Interviewer: The target is a DUF2508 domain-containing protein from Paenibacillus sp. IHBB 10380, possibly just one domain of it: MKKTWNSWFKKELEEERAEKRSLYTEVLRARARWEEAVMYFEEASGVEEIDYAIHMLEAAEIKYQMYLKQAKKIGLDRSQIYDVEESAV

The starting binder is a nanobody, numbered sequentially along its chain: QVQLQESGGGSVQAGGSLKLSCAASGRSFSVFAIGWFRQAPGQDREFVATIMMLGNTYYADSVKGRFTISRDNAKNTGYLQMNSLKPEDTAVYYCAAGYGGDYDDESEYQYWGQGTQVTVSS

Structure prediction before any mutation:
Amino acid sequence: MKKTWNSWFKKELEEERAEKRSLYTEVLRARARWEEAVMYFEEASGVEEIDYAIHMLEAAEIKYQMYLKQAKKIGLDRSQIYDVEESAV
Amino acid sequence: QVQLQESGGGSVQAGGSLKLSCAASGRSFSVFAIGWFRQAPGQDREFVATIMMLGNTYYADSVKGRFTISRDNAKNTGYLQMNSLKPEDTAVYYCAAGYGGDYDDESEYQYWGQGTQVTVSS
């Protein structure tokens, strides 16, 4: 009984950690894309480049919010992201 | 680079109203989330409200239904309408601008104003 509970609990923890790492990666990528879009906007000149940059920013914000919602749905936050990263070492 | 200046603070009796303004200088104000935070003496700074680039708004539970955040991108200005003020709302109010994705986390905001004092007497 004790071995069975410990094995099941350990496997569930490993699967949870893998899911959190994957989602953490997607949150970081989405934030990096948002940061890139801000830089593009800062460099943009002329009506067409500015309009394109605004559309990039809108899309990037939606994507970031989408992954942030998924992260919060499974209980992932900034401190848990750190814990998952440390555990993966 | 964005510089932020709050105004509209002051003293008011409980139940009163104030409207705070956050005037920005800099080209990128319209593409940032605008947040309001507050700090009472001897306490940590706390989230009040955020308005996102796309217009979504978020509020701390303690101010929902009493405070309304808005923005006017043509004027490079954010606003916080504060109604039904309570003594517990007494604090220095800070305007912030930045990514704002995790809207109640201060680290999401890169630019901060100097703060404006709001005092609510009973």

Where does it sit?

Designer: On a mostly helical surface, where the target's Trp34, Phe41, Leu57 and Tyr64 lie among charged residues such as Arg31, Glu42, Glu58, Glu61 and Arg78. Every structure and outcome here is computed, not measured.

Interviewer: The first round tries M53R in CDR2. What happens?

Designer: It is predicted to impair binding. The binder's Met53 rests against the target's Leu57, Glu58 and Glu61, while the arginine variant has no reliable placement. Despite the nearby acids, this spot may suit a nonpolar side chain.

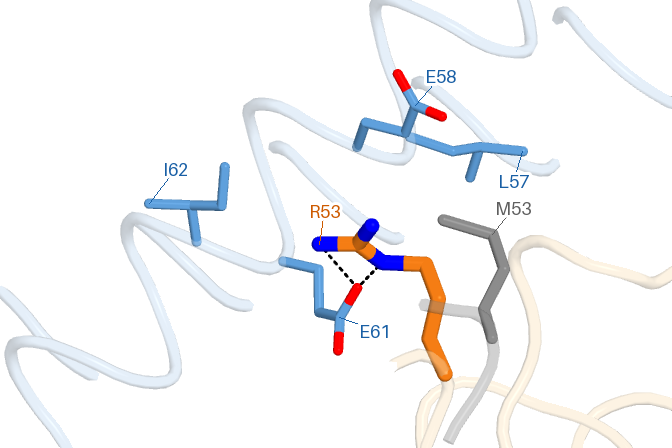
M53R near the target's Leu57, Glu58 and Glu61, with the old side chain gray, the new one orange and target residues blue. Only one of the repeated predictions is pictured each time, with dashes for its possible hydrogen bonds; the discussion ignores those that don't recur across predictions.

Interviewer: What about R27T and S28R in CDR1, with G101A in CDR3?

Designer: Predicted binding is weaker. In the baseline, Arg27 hydrogen-bonds to the target backbone at Phe41, Glu42 and Ala44, Ser28 bonds to Glu42, and the Gly101 backbone to Gln65. The variant's position is uncertain, and no single mutation can be blamed.

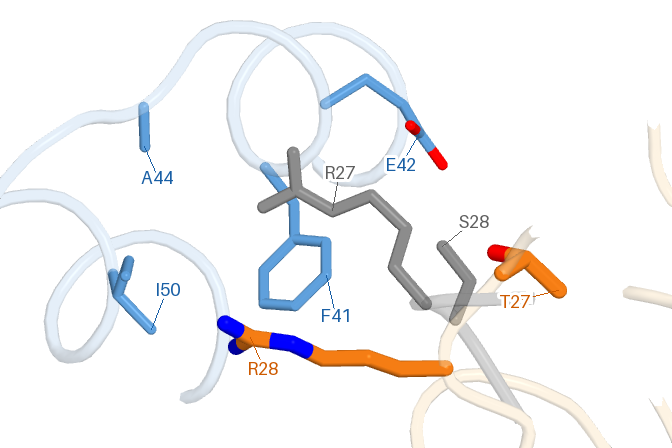
R27T and S28R with the target's Phe41, Glu42 and Ala44.

Interviewer: And L54R in CDR2?

Designer: That is expected to enhance affinity. Arginine keeps leucine's contacts with the target's Glu58, Glu61 and Ile62, adding a salt bridge to Glu61 and a hydrogen bond to Gln65. Its long stem apparently stands in for leucine while its tip pairs with the acid. The binder's Met53 also reaches the target's Ile54. This becomes the baseline.

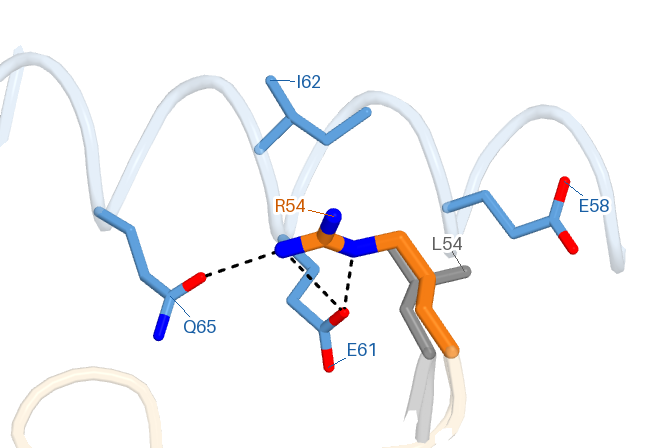
L54R with the target's Glu58, Glu61, Ile62 and Gln65.

Interviewer: How does R27H fare?

Designer: The modelled interaction gets weaker. Histidine makes no lasting contact where arginine bonded to the target backbone at Phe41, Glu42 and Ala44, and the binder's Ser28 loses its bond to Glu42. Histidine probably lacks the reach and hydrogen-bond donors needed.

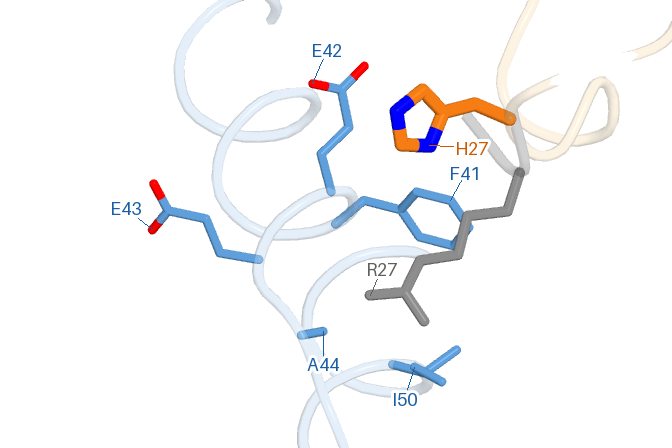
R27H with the target's Phe41, Glu42 and Ala44.

Interviewer: Take S30T, R54K and D102Y, one in each CDR.

Designer: Together they are predicted to diminish binding. Ser30 only grazes the target's Phe41, but Arg54 pairs with Glu61, and Asp102 with Lys72 and Arg78. Tyrosine removes that negative charge, and lysine offers fewer hydrogen bonds than arginine. Either could matter, but the variant cannot be placed with confidence.

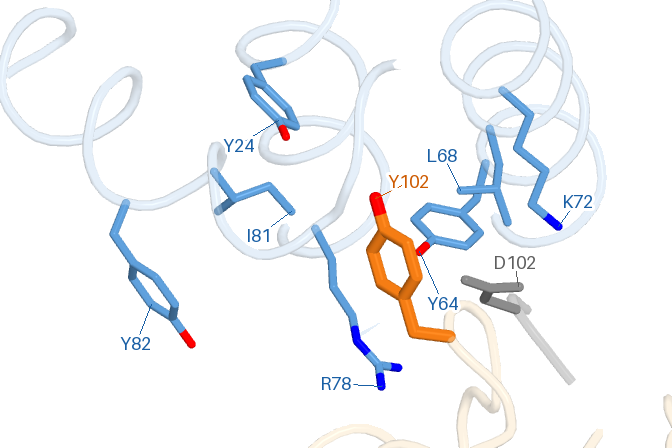
D102Y with target residues including Leu68, Lys72 and Arg78.

Interviewer: What does G100P do in CDR3?

Designer: Predicted binding is much weaker, with no dependable pose. Gly100 has no stable target contact to lose, so contacts don't explain this. Proline restricts the backbone, which may not suit the loop as it stands.

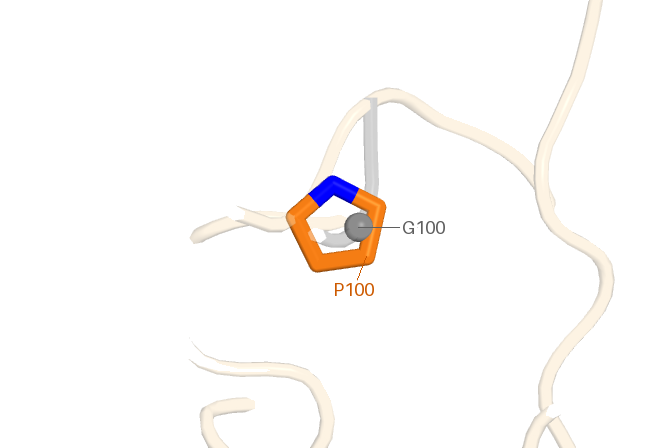
G100P laid onto the earlier design's pose, with no target residue close enough to draw.

Interviewer: And G98R, G101S and S107N, all in CDR3?

Designer: They are expected to reduce affinity sharply. In the baseline, Gly98 brushes the target's Trp34, Ser107 brushes Arg31 and Tyr82, and the Gly101 backbone bonds to Gln65. Replacing glycines could crowd or reshape the loop, though the variant's pose is too uncertain to tell.

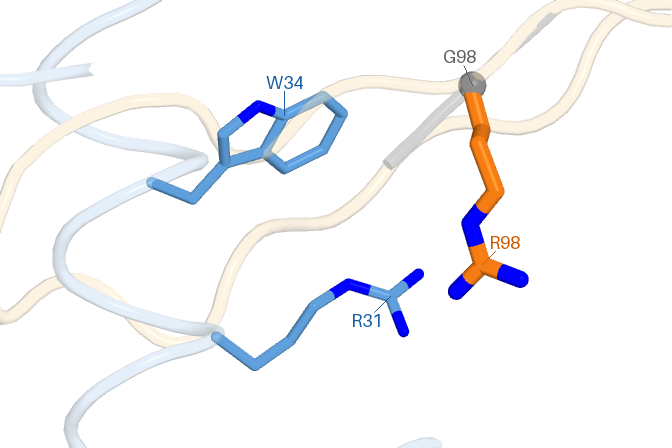
G98R laid onto the earlier design's pose, beside the target's Arg31 and Trp34.

Interviewer: Suppose we combine R27Y, F32L and R54W.

Designer: The modelled interaction gets far weaker, and no clear pose emerges. Both arginines go, with their bonds to the target's backbone and Glu61, while Phe32, which lies against the target's Trp34 and Val38, shrinks. I suspect the arginines, but the effects aren't separated.

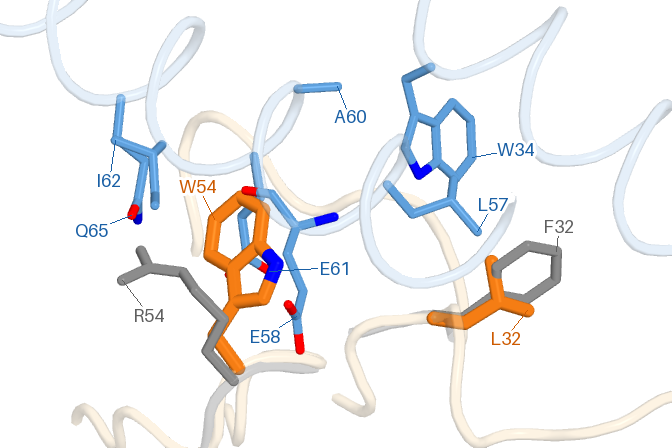
R54W and F32L laid onto the earlier design's pose, near target residues including Trp34, Glu58 and Glu61.

Interviewer: What about G98L alone?

Designer: It is predicted to impair binding severely. Gly98 only skims the target's Trp34, yet leucine leaves the complex without a reliable arrangement. Considering the arginine variant too, I infer that this position has little room or needs glycine's flexibility.

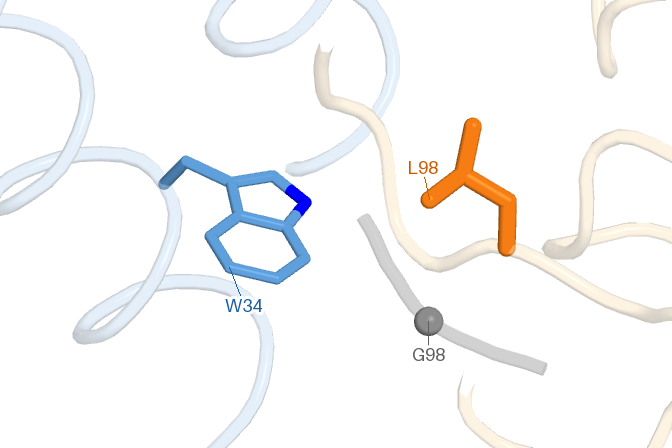
G98L beside the target's Trp34.

Interviewer: Next door, how does Y99P do?

Designer: Predicted binding is stronger. Proline keeps tyrosine's contacts with the target's Arg31, Trp34 and Tyr64, but gives up a hydrogen bond to the Ala60 backbone. The binder's Met52 now touches Gln65 and Arg54 gains a backbone hydrogen bond with Glu61, although Asp102 leaves Leu68. A compact, rigid ring may seat the loop better. Pro99 joins the baseline.

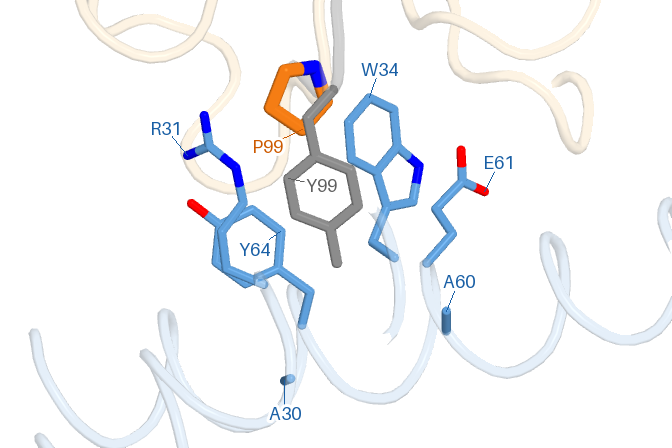
Y99P with the target's Arg31, Trp34, Ala60 and Tyr64.

Interviewer: Then M52Y in CDR2?

Designer: Expected affinity is greatly reduced. Methionine touches the target's Glu61 and Gln65, tyrosine only Glu61. The binder's Met53 loses the target's Ile54, and both Met53 and Arg54 lose backbone hydrogen bonds with Glu61. In this setting, the ring seems to disturb its neighbours.

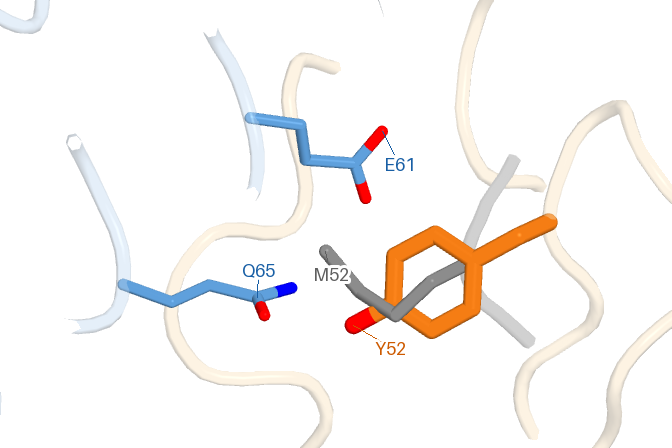
M52Y with the target's Glu61 and Gln65.

Interviewer: And M52Y together with G100P and Q110R?

Designer: That combination is predicted to boost binding. Tyr52 hardly touches the target, and the same neighbouring contacts disappear. But Pro100 nestles against the target's Trp34, Glu61 and Tyr64, and its backbone bonds to Gln65, which glycine only grazed. Arg110 turns glutamine's faint contact with the target's Glu35 into a salt bridge, despite lying near the like-charged Arg31, and the binder's Glu108 pairs with Arg31.

All three are carried forward, although M52Y and G100P were each unfavourable alone. Pro100 now follows Pro99 instead of tyrosine, which may explain the difference, but its share can't be separated from Arg110's.

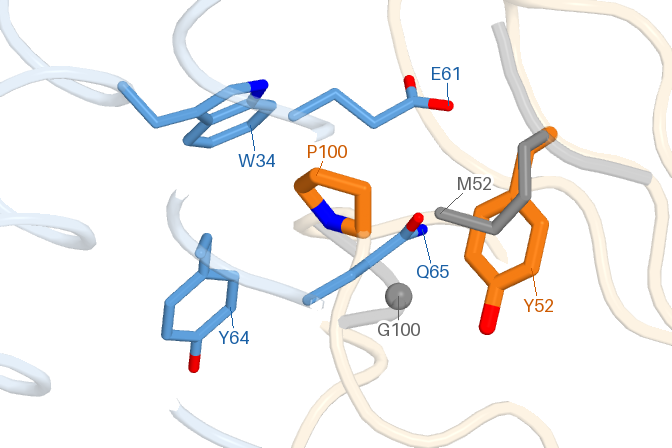
G100P and M52Y with the target's Trp34, Glu61, Tyr64 and Gln65.

Interviewer: What comes of M53S, G101W and E108M?

Designer: They are predicted to diminish binding. The pose shifts, with Trp101 lying against the target's Arg31, Trp34 and Tyr64, and Ser53 trading contact with Leu57 and Glu58 for a hydrogen bond to Glu61. Met108 loses glutamate's bonds to Arg31 and Tyr64. In CDR1, Ser28 and Val31 release the target's Glu42 and Phe41. New contacts, including an Asp102 salt bridge to the target's Arg31, apparently don't compensate.

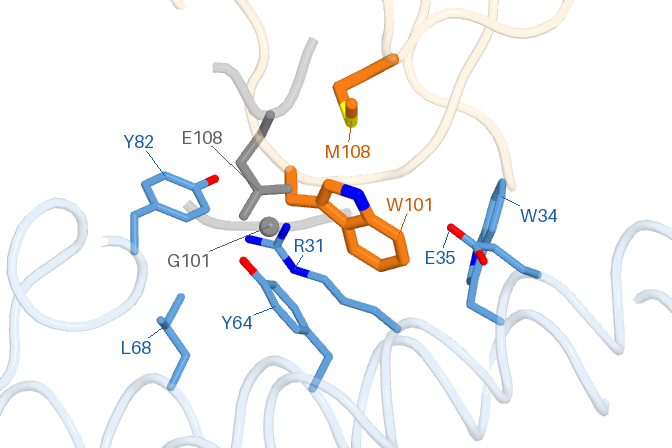
G101W and E108M with target residues including Arg31, Trp34 and Tyr64.

Interviewer: How about N56D, D102R and E108K?

Designer: Predicted binding is far weaker, with no trustworthy placement. Asp102 and Glu108 pair with the target's Lys72 and Arg31, so reversing their charges plausibly brings repulsion. Asn56, at the edge of the target's Glu61, becomes an acid near an acid. Any of these could contribute.

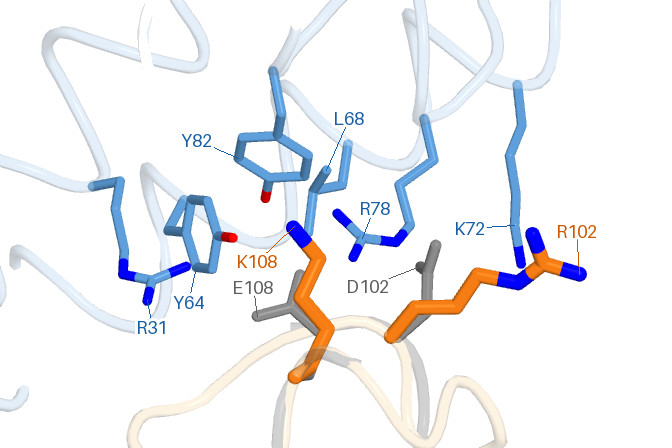
E108K and D102R laid onto the earlier design's pose, near the target's Arg31, Lys72 and Arg78.

Interviewer: And S28T?

Designer: Predicted binding is essentially unchanged. Threonine keeps a hydroxyl, and like serine it touches and hydrogen-bonds to the target's Glu42. The binder's Arg27 picks up a bond to that residue's backbone, but the baseline stays as it is.

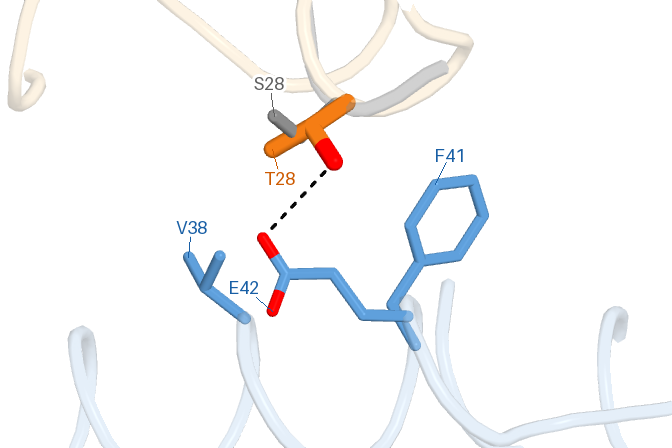
S28T with the target's Val38, Phe41 and Glu42.

Interviewer: What does S107E do?

Designer: Expected affinity stays about level, so it isn't kept. Serine touches and hydrogen-bonds to the target's Arg78, whereas glutamate finds no lasting partner. That bond seems dispensable, and a nearby opposite charge doesn't guarantee a salt bridge.

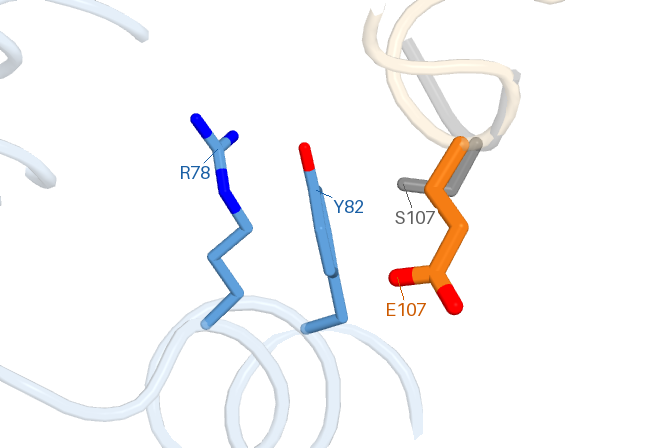
S107E with the target's Arg78 and Tyr82.

Interviewer: Now S28T with F32L and M53L?

Designer: The modelled interaction gets stronger, and this becomes the baseline. Thr28 still bonds to the target's Glu42. Leu32 keeps phenylalanine's contact with Trp34 but loses Val38. Leu53 lies against Leu57 and Glu58 as methionine did, and adds a backbone hydrogen bond with Glu61. Since S28T alone was neutral, one or both leucines probably account for the gain.

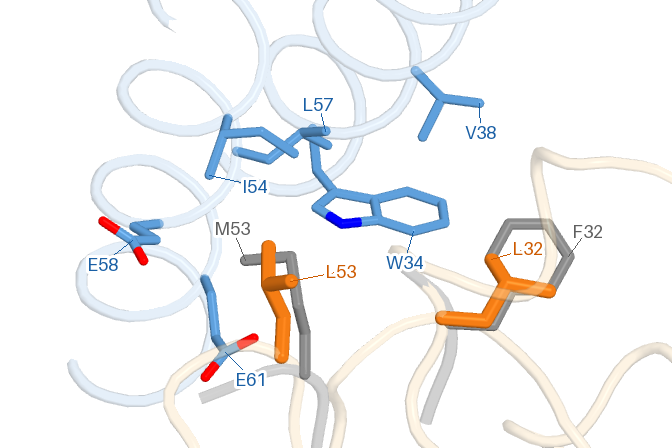
M53L and F32L with the target's Trp34, Val38, Leu57, Glu58 and Glu61.

Interviewer: What about P100T, D102F and S107A?

Designer: They are expected to reduce affinity markedly. Thr100 hydrogen-bonds to the target's Trp34 and still touches Tyr64, but lacks proline's contacts with Glu61 and Gln65. The binder's Glu108 also lets go of Tyr64. Phe102 spreads over the target's Leu68, Arg78, Ile81 and Tyr82, where aspartate made little contact, and position 107 stays unengaged. Losing proline may outweigh that added surface, though it isn't isolated.

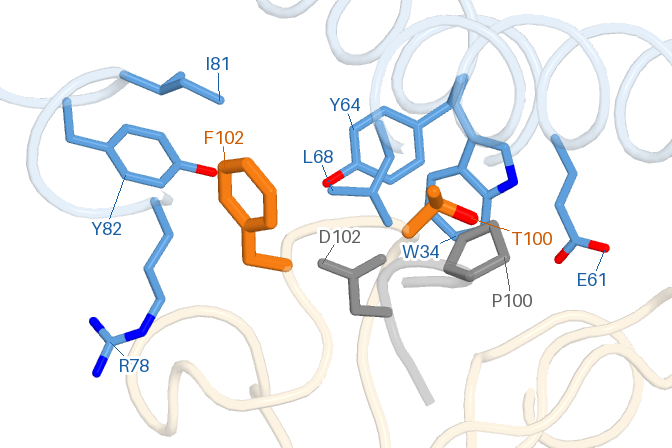
P100T and D102F with target residues including Trp34, Tyr64, Leu68 and Arg78.

Interviewer: And P99Y, restoring the original residue?

Designer: It is predicted to impair binding greatly. Proline sits against the target's Arg31 and Trp34, while tyrosine lies against Trp34, Glu35 and Val38. The binder's Leu32 and Pro100 both lose Trp34, and Pro100 loses Glu61 too. This supports the idea that Pro100 depends on Pro99.

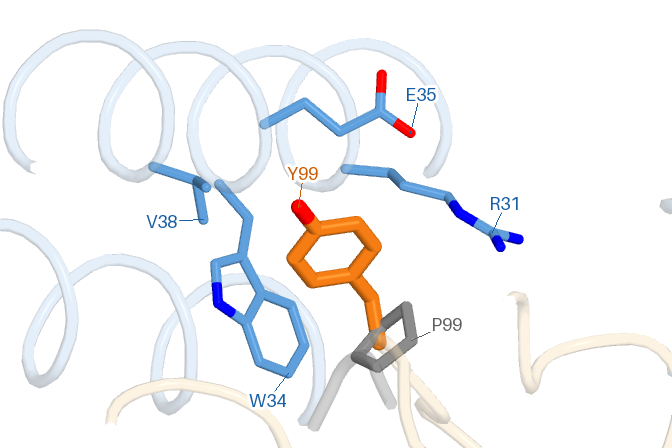
P99Y with the target's Arg31, Trp34, Glu35 and Val38.

Interviewer: Which design comes out best overall?

Designer: The one carrying S28T, F32L, M52Y, M53L, L54R, Y99P, G100P and Q110R. Its predicted binding is far stronger than the starting nanobody's, and its interface is modelled with confidence.

Its sequence is: QVQLQESGGGSVQAGGSLKLSCAASGRTFSVLAIGWFRQAPGQDREFVATIYLRGNTYYADSVKGRFTISRDNAKNTGYLQMNSLKPEDTAVYYCAAGPPGDYDDESEYRYWGQGTQVTVSS

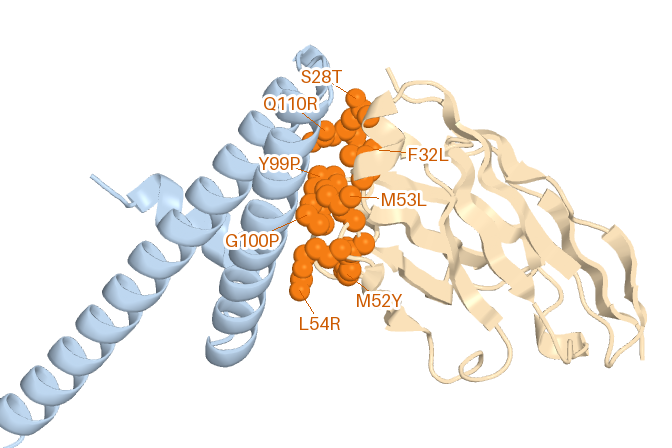
The final complex, with the target pale blue, the binder pale orange and side chains that differ from the start as orange spheres.

Interviewer: So what does this target want from a binder?

Designer: The predictions favor compact nonpolar side chains in the middle, with polar partners around them. In CDR3, Pro99 and Pro100 together cover the target's Trp34, with Pro100 reaching Tyr64 and Gln65. In CDR2, they favor a nonpolar residue such as Leu53 against the target's Leu57, and Arg54 paired with Glu61. In CDR1, Arg27 bonds to the target backbone, serine or threonine at 28 meets Glu42, Val31 covers Phe41 and Leu57, and Leu32 touches Trp34. The binder's Asp105, Glu108 and Arg110 complement the target's Arg78, Arg31 and Glu35, though none is tested alone.

The predictions argue against replacing the binder's Arg27, adding bulk at 98, putting arginine at 53, or reversing the charges at 102 and 108 together. They also disfavor tyrosine at 99 beside Pro100, and Tyr52 without its accompanying CDR3 mutations.